# Editing an antibody Fv against a bacterial PilZ domain-containing protein

Target, a bacterial PilZ domain-containing protein: MGNQRESRRCRRFPVKGGVIALDSVYGEIIDMSFGGLSFRYTAYDDMTTEPAEFGIIFGGEELFFDNLPLTNVSDIVIDQEGDGAGEVRRRGMEFGNLVPEQVVTLARFIRQFSLEK

Starting Fv, with heavy (HC) and light (LC) chains each numbered sequentially: VH: EVQLVESGGGLVQPGGSLRLSCAASGFTVSNSGMSWVRQAPGKGLEWVATITSGRGRTYYLDSVKGRFTISRDSSKNTLYLQMNSLRAEDTAVYYCAPSRYNRRGYWGQGTLVTVSS VL: DIQMTQSPSSLSASVGDRVTITCKASQNINKFLAWYQQKPGKAPKTLIYLAEYRATGVPSRFSGSGSGTDFTLTISSLQPEDFATYFCLQLRSNSFTFGQGTKVEIK

Computed backbone of the complex, before any changes:
């Protein structure tokens, strides 16, 4: 279930092979739209969350974004680590203001890594 | 290309103060976490302080907490380290660099701080 | 605190050799690990971030691997310019910790 506030007007595409890195967290991208994304990550006790950050996004080994503006919209627990070391969480984020080159890159990322055609 | 230039080092007596600057060009200092890292003569690298992207939470090495303050000025694209109550063990070359995901690989060339009577 | 233990502390190798350097973390740091190269008298240079991704301009003979507590930097064919000290850094906690370094000497 995706972040319902990421982009209420944009179609969400399930994604495979996308990775996002923020200041203190890295995770696997679950879905993407033209308005935002959600990703899965493991949280540990000493991690902190900023309301707005810049993200780095890979698709496979290719760097797609190195300064993508993002705003935290949601962050929920979806599972526990089997060894008890942390929580598996889903974070939903909305894009900030994108420059035209970032919009083009976003379309290319969705085209390449979406599970839906 | 990206350039980081540290300045403000020098010779200072124990108990004195210095403010280090890290001026950035080709890179926006507020877009990622930024750190100060030091290296005492003939020793390894030691992390000193971090300021995160966004709202700018700060974190410090225990031995400098309460004496050093990391900050940035987005209008000048500059990172700072205010160092108070300096001790002989603070003698080092001080570098600035992006904290977590320095994918572009850049560091400043460092500025030497010598604390000696 | 998360402690990082590098091994070996130094090594000598010939041009063309495969070189392997390891870091062990005292607790799970996921992929929050970077590798740095420092030549004598120079500033450090980032080689690898997020355990496995090469920084811009880093030759493909450098590779990183691992997650959790065990991490490896590999130089597949050592070159004369690779004479340097190599450091790992954990970036999971808000108190970052360097390994003590590995000095690589070329015969």
């Amino acid at each position: 279930m995706g972040n319902q506030r990421e982009s209420r007007r944009c179609r969400r595409f399930p994604v495979k092979g996308g990775v996002i890195a923020l200041d203190s967290v890295y995770g696997e991208i679950i879905d993407m739209s033209f308005g935002g994304l959600s990703f899965r990550y493991t949280a540990y006790d000493d991690m902190t969350t900023e309301p707005a950050e810049f993200g780095i996004i890979f698709g496979g080994e290719e760097l797609f974004f190195d300064n993508l503006p993002l705003t935290n919209v949601s962050d929920i627990v979806i599972d526990q680590e089997g060894d008890g070391a942390g929580e598996v969480r889903r974070r939903g984020m909305e894009f900030g203001n994108l420059v035209p080159e970032q919009v083009v890159t976003l379309a290319r990322f969705i085209r390449q890594f979406s599970l839906e055609k | 290309e990206v350039q980081l230039v540290e300045s403000g080092g020098g010779l200072v007596q124990p108990g004195g103060s210095l403010r280090l600057s890290c001026a950035a060009s080709g890179f926006t200092v507020s877009n990622s976490g930024m750190s100060w890292v030091r290296q005492a003569p003939g020793k390894g690298l030691e992390w000193v302080a971090t300021i995160t992207s966004g709202r700018g939470r700060t974190y410090y090495l225990d031995s400098v907490k309460g004496r050093f303050t990391i900050s940035r000025d987005s209008s000048k694209n500059t990172l700072y380290l205010q160092m108070n109550s300096l001790r002989a063990e603070d003698t080092a070359v001080y570098y600035c660099a992006p904290s977590r995901y320095n994918r572009r690989g850049y560091w400043g060339q460092g500025t030497l701080v010598t604390v000696s009577s | 605190d998360i402690q990082m233990t590098q091994s070996p502390s130094s090594l000598s190798a010939s041009v063309g050799d495969r070189v392997t350097i390891t870091c062990k973390a005292s607790q799970n740091i996921n992929k929050f690990l970077a590798w740095y190269q420092q030549k004598p008298g120079k500033a450090p240079k980032t080689l690898i971030y997020l355990a496995e991704y090469r920084a811009t301009g880093v030759p493909s003979r450098f590779s990183g691997s691992g997650s959790g507590t065990d991490f490896t930097l590999t130089i597949s064919s050592l070159q004369p310019e690779d004479f340097a000290t190599y450091f790992c850094l954990q970036l999971r906690s808000n108190s970052f910790t360097f390994g003590q370094g590995t000095k690589v000497e070329i015969k």

All structures and binding changes described here were predicted by computation, and none was observed experimentally.

## 1. HC Tyr101 to Leu

Binding-wise, the HC Tyr101 to Leu variant was predicted to be impaired. In CDR-H3, the tyrosine had packed against target Ala21, Leu22 and Ile56 and hydrogen-bonded to the Leu22 backbone. Leucine kept the packing but lost the bond, which probably explained the cost in this pose. The starting design remained the baseline.

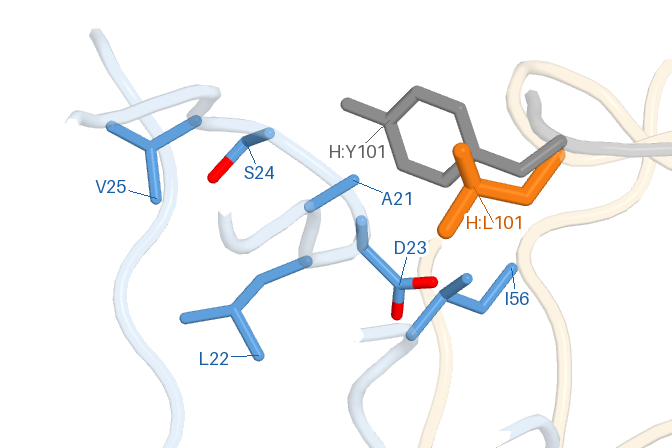
HC Tyr101 to Leu near target Ala21, Leu22 and Ile56, with the old side chain gray, the new one orange and target residues blue. Each close-up shows one of several predicted models, with close polar atoms joined by dashes; the text goes by what most predictions agree on, which may be fewer bonds.

## 2. HC Asn31 to Arg and HC Thr52 to His

In this model, HC Asn31 to Arg with HC Thr52 to His appeared to leave the binder better at binding. Arg31 in CDR-H1 kept the contact with target Phe54 and also reached Asn67. In CDR-H2, His52 traded threonine's hydrogen bond to target Glu50 for packing on loop residues Asp23 and Ser24.

The pose shifted, giving HC Arg55 a salt bridge to target Glu53 while HC Tyr101 lost its Leu22 bond. The larger side chains may have fitted the surface better, though neither could be credited alone. Both entered the baseline.

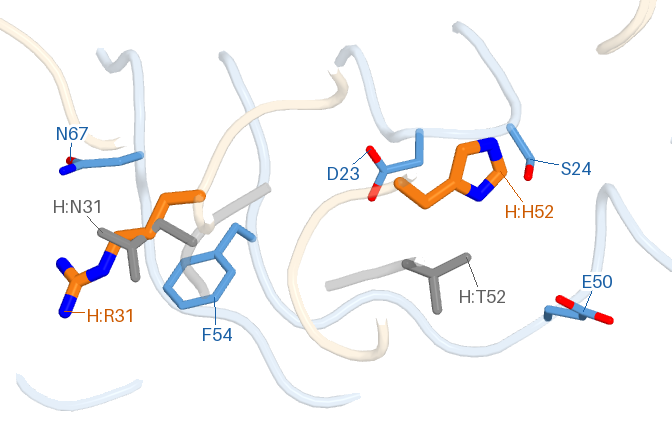
HC Asn31 to Arg and HC Thr52 to His, with target Asp23, Ser24, Glu50, Phe54 and Asn67.

## 3. LC Arg54 to Phe and LC Asn94 to Gln

Judged against the baseline, LC Arg54 to Phe with LC Asn94 to Gln conferred essentially no change in predicted binding. Phenylalanine in CDR-L2 gave up a salt bridge to target Glu61, suggesting that this ion pair contributed little. In CDR-L3, both Asn94 and Gln94 only grazed the target. Neither edit was kept.

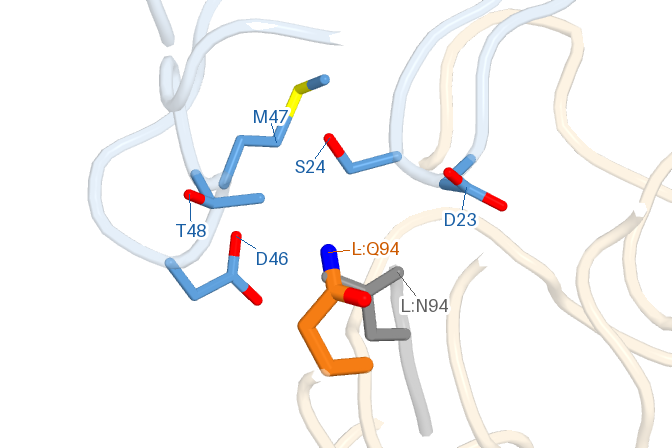
LC Asn94 to Gln, with target Ser24, Asp46, Met47 and Thr48.

## 4. HC Arg55 to Lys and LC Arg54 to Lys

The variant combining HC Arg55 to Lys and LC Arg54 to Lys was about unchanged in computed binding. Both edits preserved positive charge. LC Lys54 still paired with target Glu61, whereas HC Lys55 in CDR-H2 lost the bridge to target Glu53, which therefore seemed dispensable too. The baseline stood.

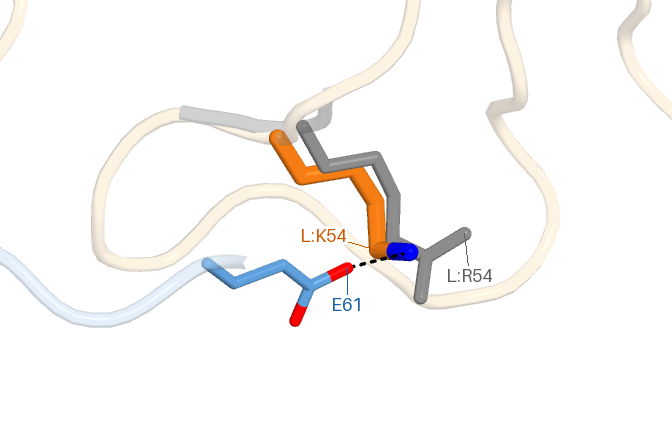
LC Arg54 to Lys beside target Glu61.

## 5. HC Tyr59 to Met and LC Leu91 to Phe

HC Tyr59 to Met with LC Leu91 to Phe appeared to leave the modelled binder no better or worse. Tyr59 in CDR-H2 had rested on target Met47, and Leu91 in CDR-L3 on target Tyr26. Neither replacement held a stable contact. The pose moved and restored the bond from HC Tyr101 to target Leu22 and a salt bridge from HC Arg103 to target Asp66, perhaps offsetting the losses. The edits were dropped.

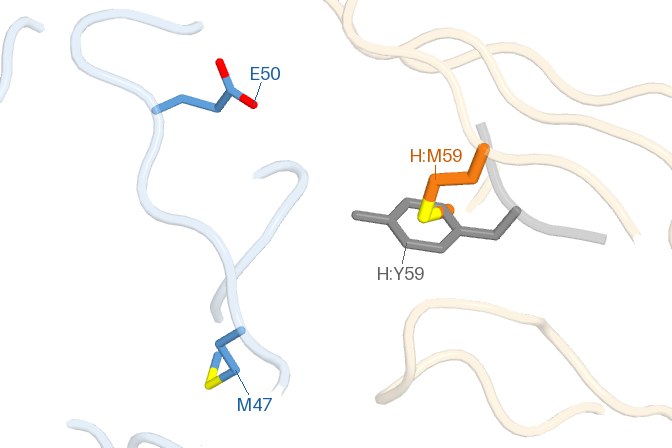
HC Tyr59 to Met, with target Met47 and Glu50.

## 6. LC Tyr53 to Ser

Against the baseline, LC Tyr53 to Ser made no real difference to predicted binding. The CDR-L2 ring had lain against target loop residue Gly60, and the much smaller serine made no lasting contact. That packing apparently mattered little, although CDR-H3 contacts also rearranged. Tyrosine stayed.

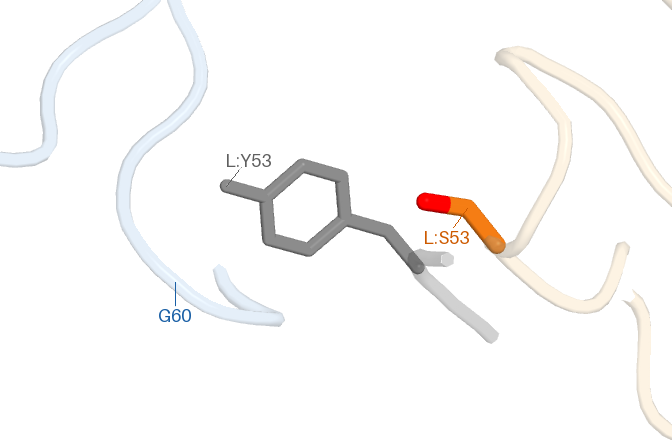
LC Tyr53 to Ser near target Gly60.

## 7. LC Leu91 to Thr and LC Arg92 to Ile

Binding-wise, the variant with LC Leu91 to Thr and LC Arg92 to Ile was computed to be impaired. In CDR-L3, Thr91 lost the packing on target Tyr26, while Ile92 still touched target Tyr44. The pose shifted, and HC Arg31 left target Asn67. Variant 5 had lost the same Tyr26 contact without penalty, so the contacts offered no clear explanation. The baseline was retained.

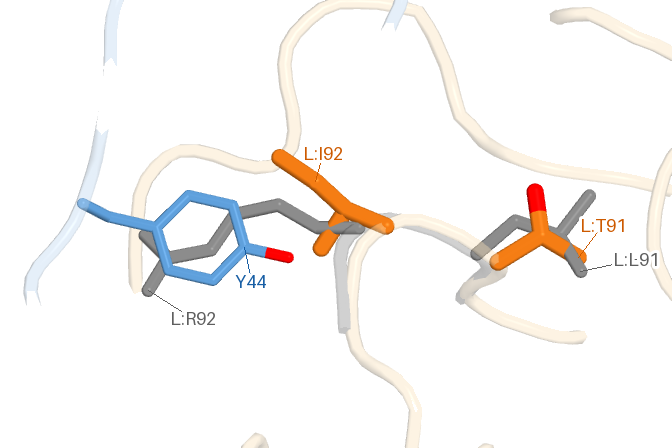
LC Leu91 to Thr and LC Arg92 to Ile near target Tyr44, with the old binder laid onto the new pose.

## 8. HC Tyr101 to Gly and LC Tyr49 to Ala

In this model, HC Tyr101 to Gly with LC Tyr49 to Ala left binding about where it was. Gly101 largely gave up packing on target Ile56, Phe58 and Leu63, and framework Ala49 lost contact with target Phe58.

The contacts did not explain why removing two rings from this hydrophobic strand surface was tolerated. Unlike in variant 1, however, HC Tyr101 had no Leu22 hydrogen bond to lose. Both tyrosines were kept.

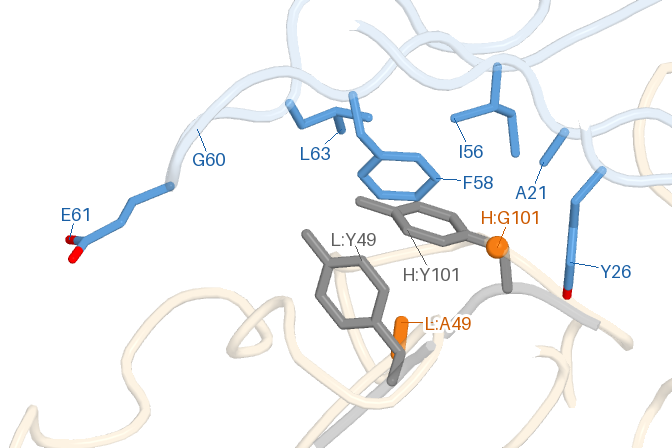
HC Tyr101 to Gly and LC Tyr49 to Ala, with target Ala21, Ile56, Phe58 and Leu63.

## 9. LC Phe32 to Arg

Judged against the baseline, LC Phe32 to Arg conferred greatly improved predicted binding. The CDR-L1 phenylalanine had packed only on target Tyr26. Arginine kept that contact, added Met47 and hydrogen-bonded to the backbone of strand residue Thr42. Its long chain and terminal donors probably suited a site offering both packing surface and a backbone acceptor.

The pose also shifted, with HC His52 bonding to target Asp23 and HC Arg55 moving from target Glu53 to Glu50. This variant became the baseline.

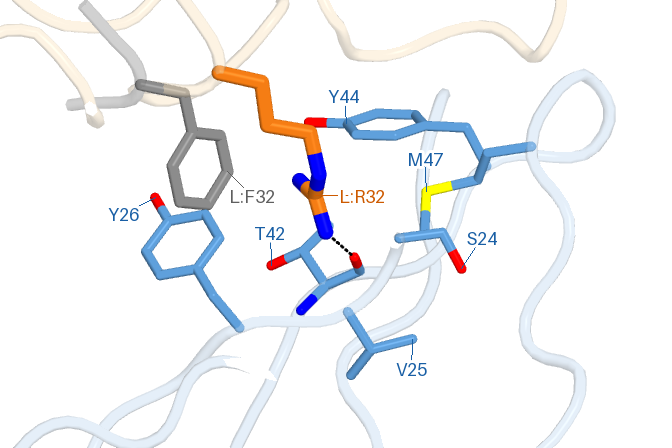
LC Phe32 to Arg, with target Tyr26, Thr42 and Met47.

## 10. HC Arg55 to Gly

The HC Arg55 to Gly variant was essentially unchanged in modelled binding. Arginine had packed on target Glu50 and formed a salt bridge with it, whereas glycine hydrogen-bonded to Glu50 through its backbone. A main-chain amide could apparently serve this carboxylate about as well as a positive side chain. The edit was not adopted.

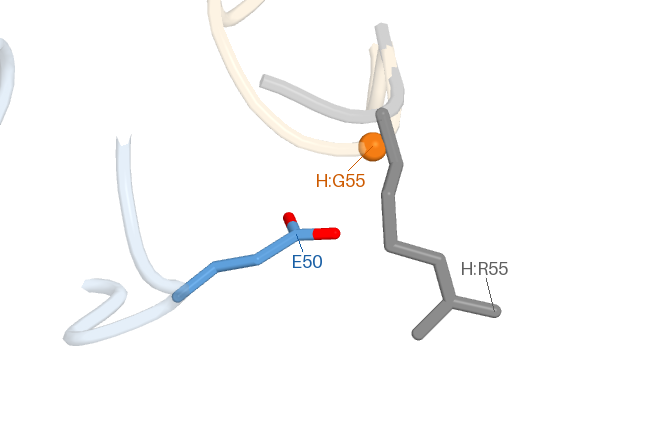
HC Arg55 to Gly beside target Glu50.

## 11. HC Arg57 to Ser and LC Asn30 to Asp

HC Arg57 to Ser with LC Asn30 to Asp appeared, in the model, to leave the binder better at binding. Ser57 replaced a salt bridge to target Glu50 with a hydrogen bond, and the backbones of HC Arg55 and Gly56 bonded to Glu50 as well. The small serine may have let CDR-H2 close around the carboxylate.

In CDR-L1, Asp30 kept the hydrogen bond to target Tyr44, lost one to Glu81 and gained packing on Tyr26 and Tyr44. The two contributions could not be separated, and both edits were carried forward.

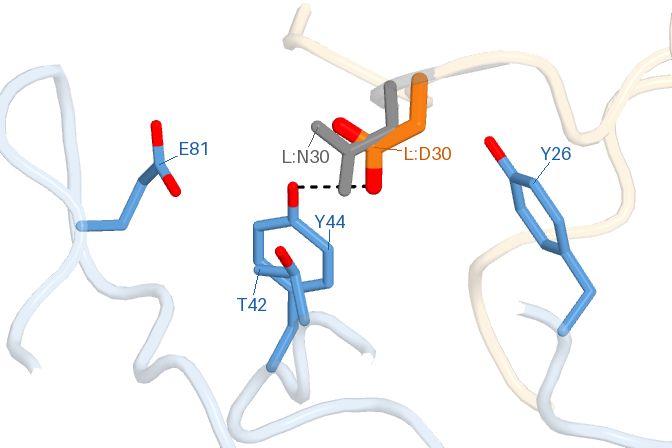
LC Asn30 to Asp, with target Tyr26, Tyr44 and Glu81.

## 12. LC Arg32 to Trp and LC Arg92 to Ile

Relative to the baseline, LC Arg32 to Trp with LC Arg92 to Ile conferred sharply diminished predicted binding. Trp32 packed broadly on target Ser24, Val25, Tyr26 and Met47 but lost the Thr42 backbone bond. Ile92 stayed on target Tyr44 but could not keep the salt bridge to Asp46. The CDR-H2 backbone bonds to target Glu50 also disappeared.

Extra packing seemingly could not replace these polar contacts. This agreed with variant 9, although the blame could not be divided between the edits. Both arginines stayed.

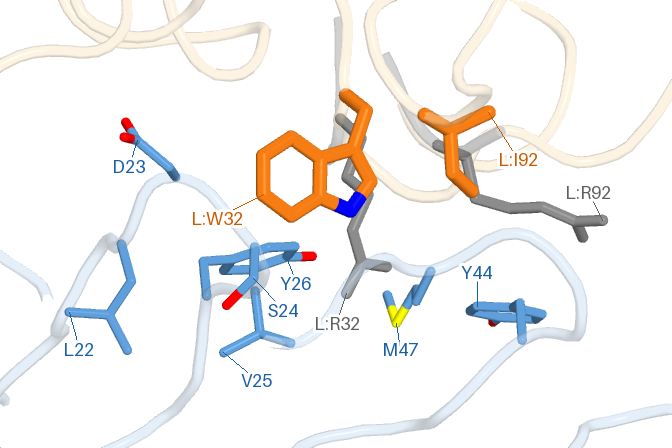
LC Arg32 to Trp and LC Arg92 to Ile, with target Ser24, Val25, Tyr26, Tyr44 and Met47.

## 13. HC Ser57 to Ile and LC Asn94 to Val

Binding-wise, the variant with HC Ser57 to Ile and LC Asn94 to Val was predicted to be impaired. Ile57 merely packed on target Glu50, and the neighboring backbone bonds to that residue were lost along with serine's own.

LC Asn94, marginal in variant 3, had by now formed side-chain hydrogen bonds to the backbone of target Asp46 and Thr48. Valine kept only the packing and a main-chain bond to Asp46. Either loss of polar contacts could have caused the decline, and the baseline stood.

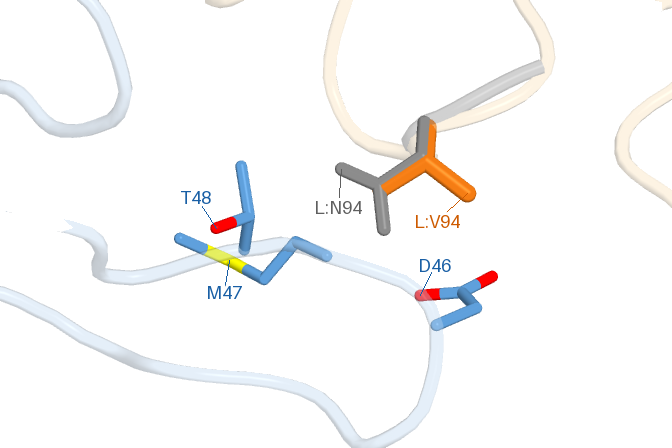
LC Asn94 to Val, with target Asp46, Met47 and Thr48.

## 14. HC Ser53 to Ala and HC Arg103 to Gly

In this model, HC Ser53 to Ala with HC Arg103 to Gly appeared to leave the binder worse at binding. Ala53 in CDR-H2 kept its backbone bond to target Asp23 but lacked the hydroxyl for a second. Gly103 in CDR-H3 lost the salt bridge to target Asp66 and most contact with Leu63. Two acidic residues each lost a partner, and either could have mattered. Neither edit was kept.

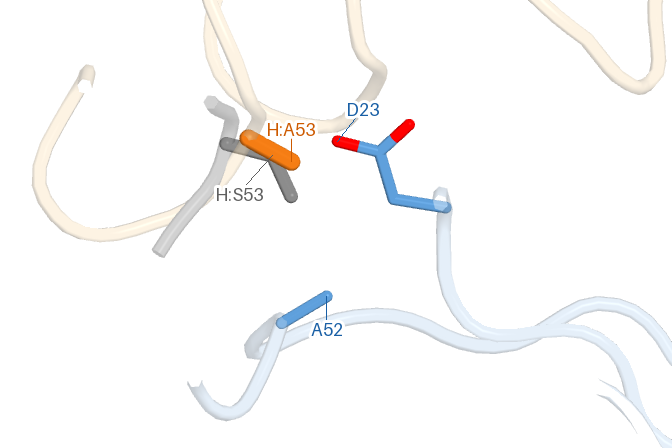
HC Ser53 to Ala, with target Asp23 and Ala52.

## What the predictions favored for this target

Variant 11 was the best design overall, with far better predicted binding than the start and a confidently modelled interface. It carried HC Arg31, His52 and Ser57 and LC Asp30 and Arg32.

Final sequences: VH: EVQLVESGGGLVQPGGSLRLSCAASGFTVSRSGMSWVRQAPGKGLEWVATIHSGRGSTYYLDSVKGRFTISRDSSKNTLYLQMNSLRAEDTAVYYCAPSRYNRRGYWGQGTLVTVSS VL: DIQMTQSPSSLSASVGDRVTITCKASQNIDKRLAWYQQKPGKAPKTLIYLAEYRATGVPSRFSGSGSGTDFTLTISSLQPEDFATYFCLQLRSNSFTFGQGTKVEIK

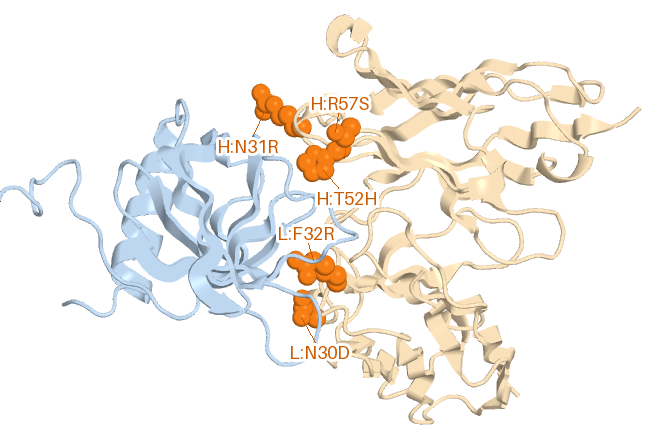
The whole final complex, with the target pale blue, the binder pale orange and side chains that differ from the start as orange spheres.

The clearest predicted preference was for arginine at LC 32, long enough to pack on target Tyr26 and Met47 while bonding to the Thr42 backbone. Nearby, the best design placed LC Asp30 against target Tyr44, LC Arg92 against Asp46 and the LC Asn94 amide along the loop backbone at Asp46 and Thr48.

Elsewhere, the predictions favored hydrogen-bond donors around acidic loop residues. HC His52, Ser53 and Arg100 engaged target Asp23, HC Ser57 and the adjacent backbone held Glu50, and HC Arg103 paired with Asp66. Most of this support came from paired edits or modelled contacts alone.

Salt bridges from HC 55 and LC 54 and ring packing at LC 49 and 53 seemed dispensable in the poses tested, while the value of HC Tyr101 seemed to depend on its hydrogen bond. Above all, the predictions argued against replacing side chains that bond to the target's backbone, or to Asp23, Asp46 and Asp66, with nonpolar ones, and against a bulky hydrophobe beside Glu50.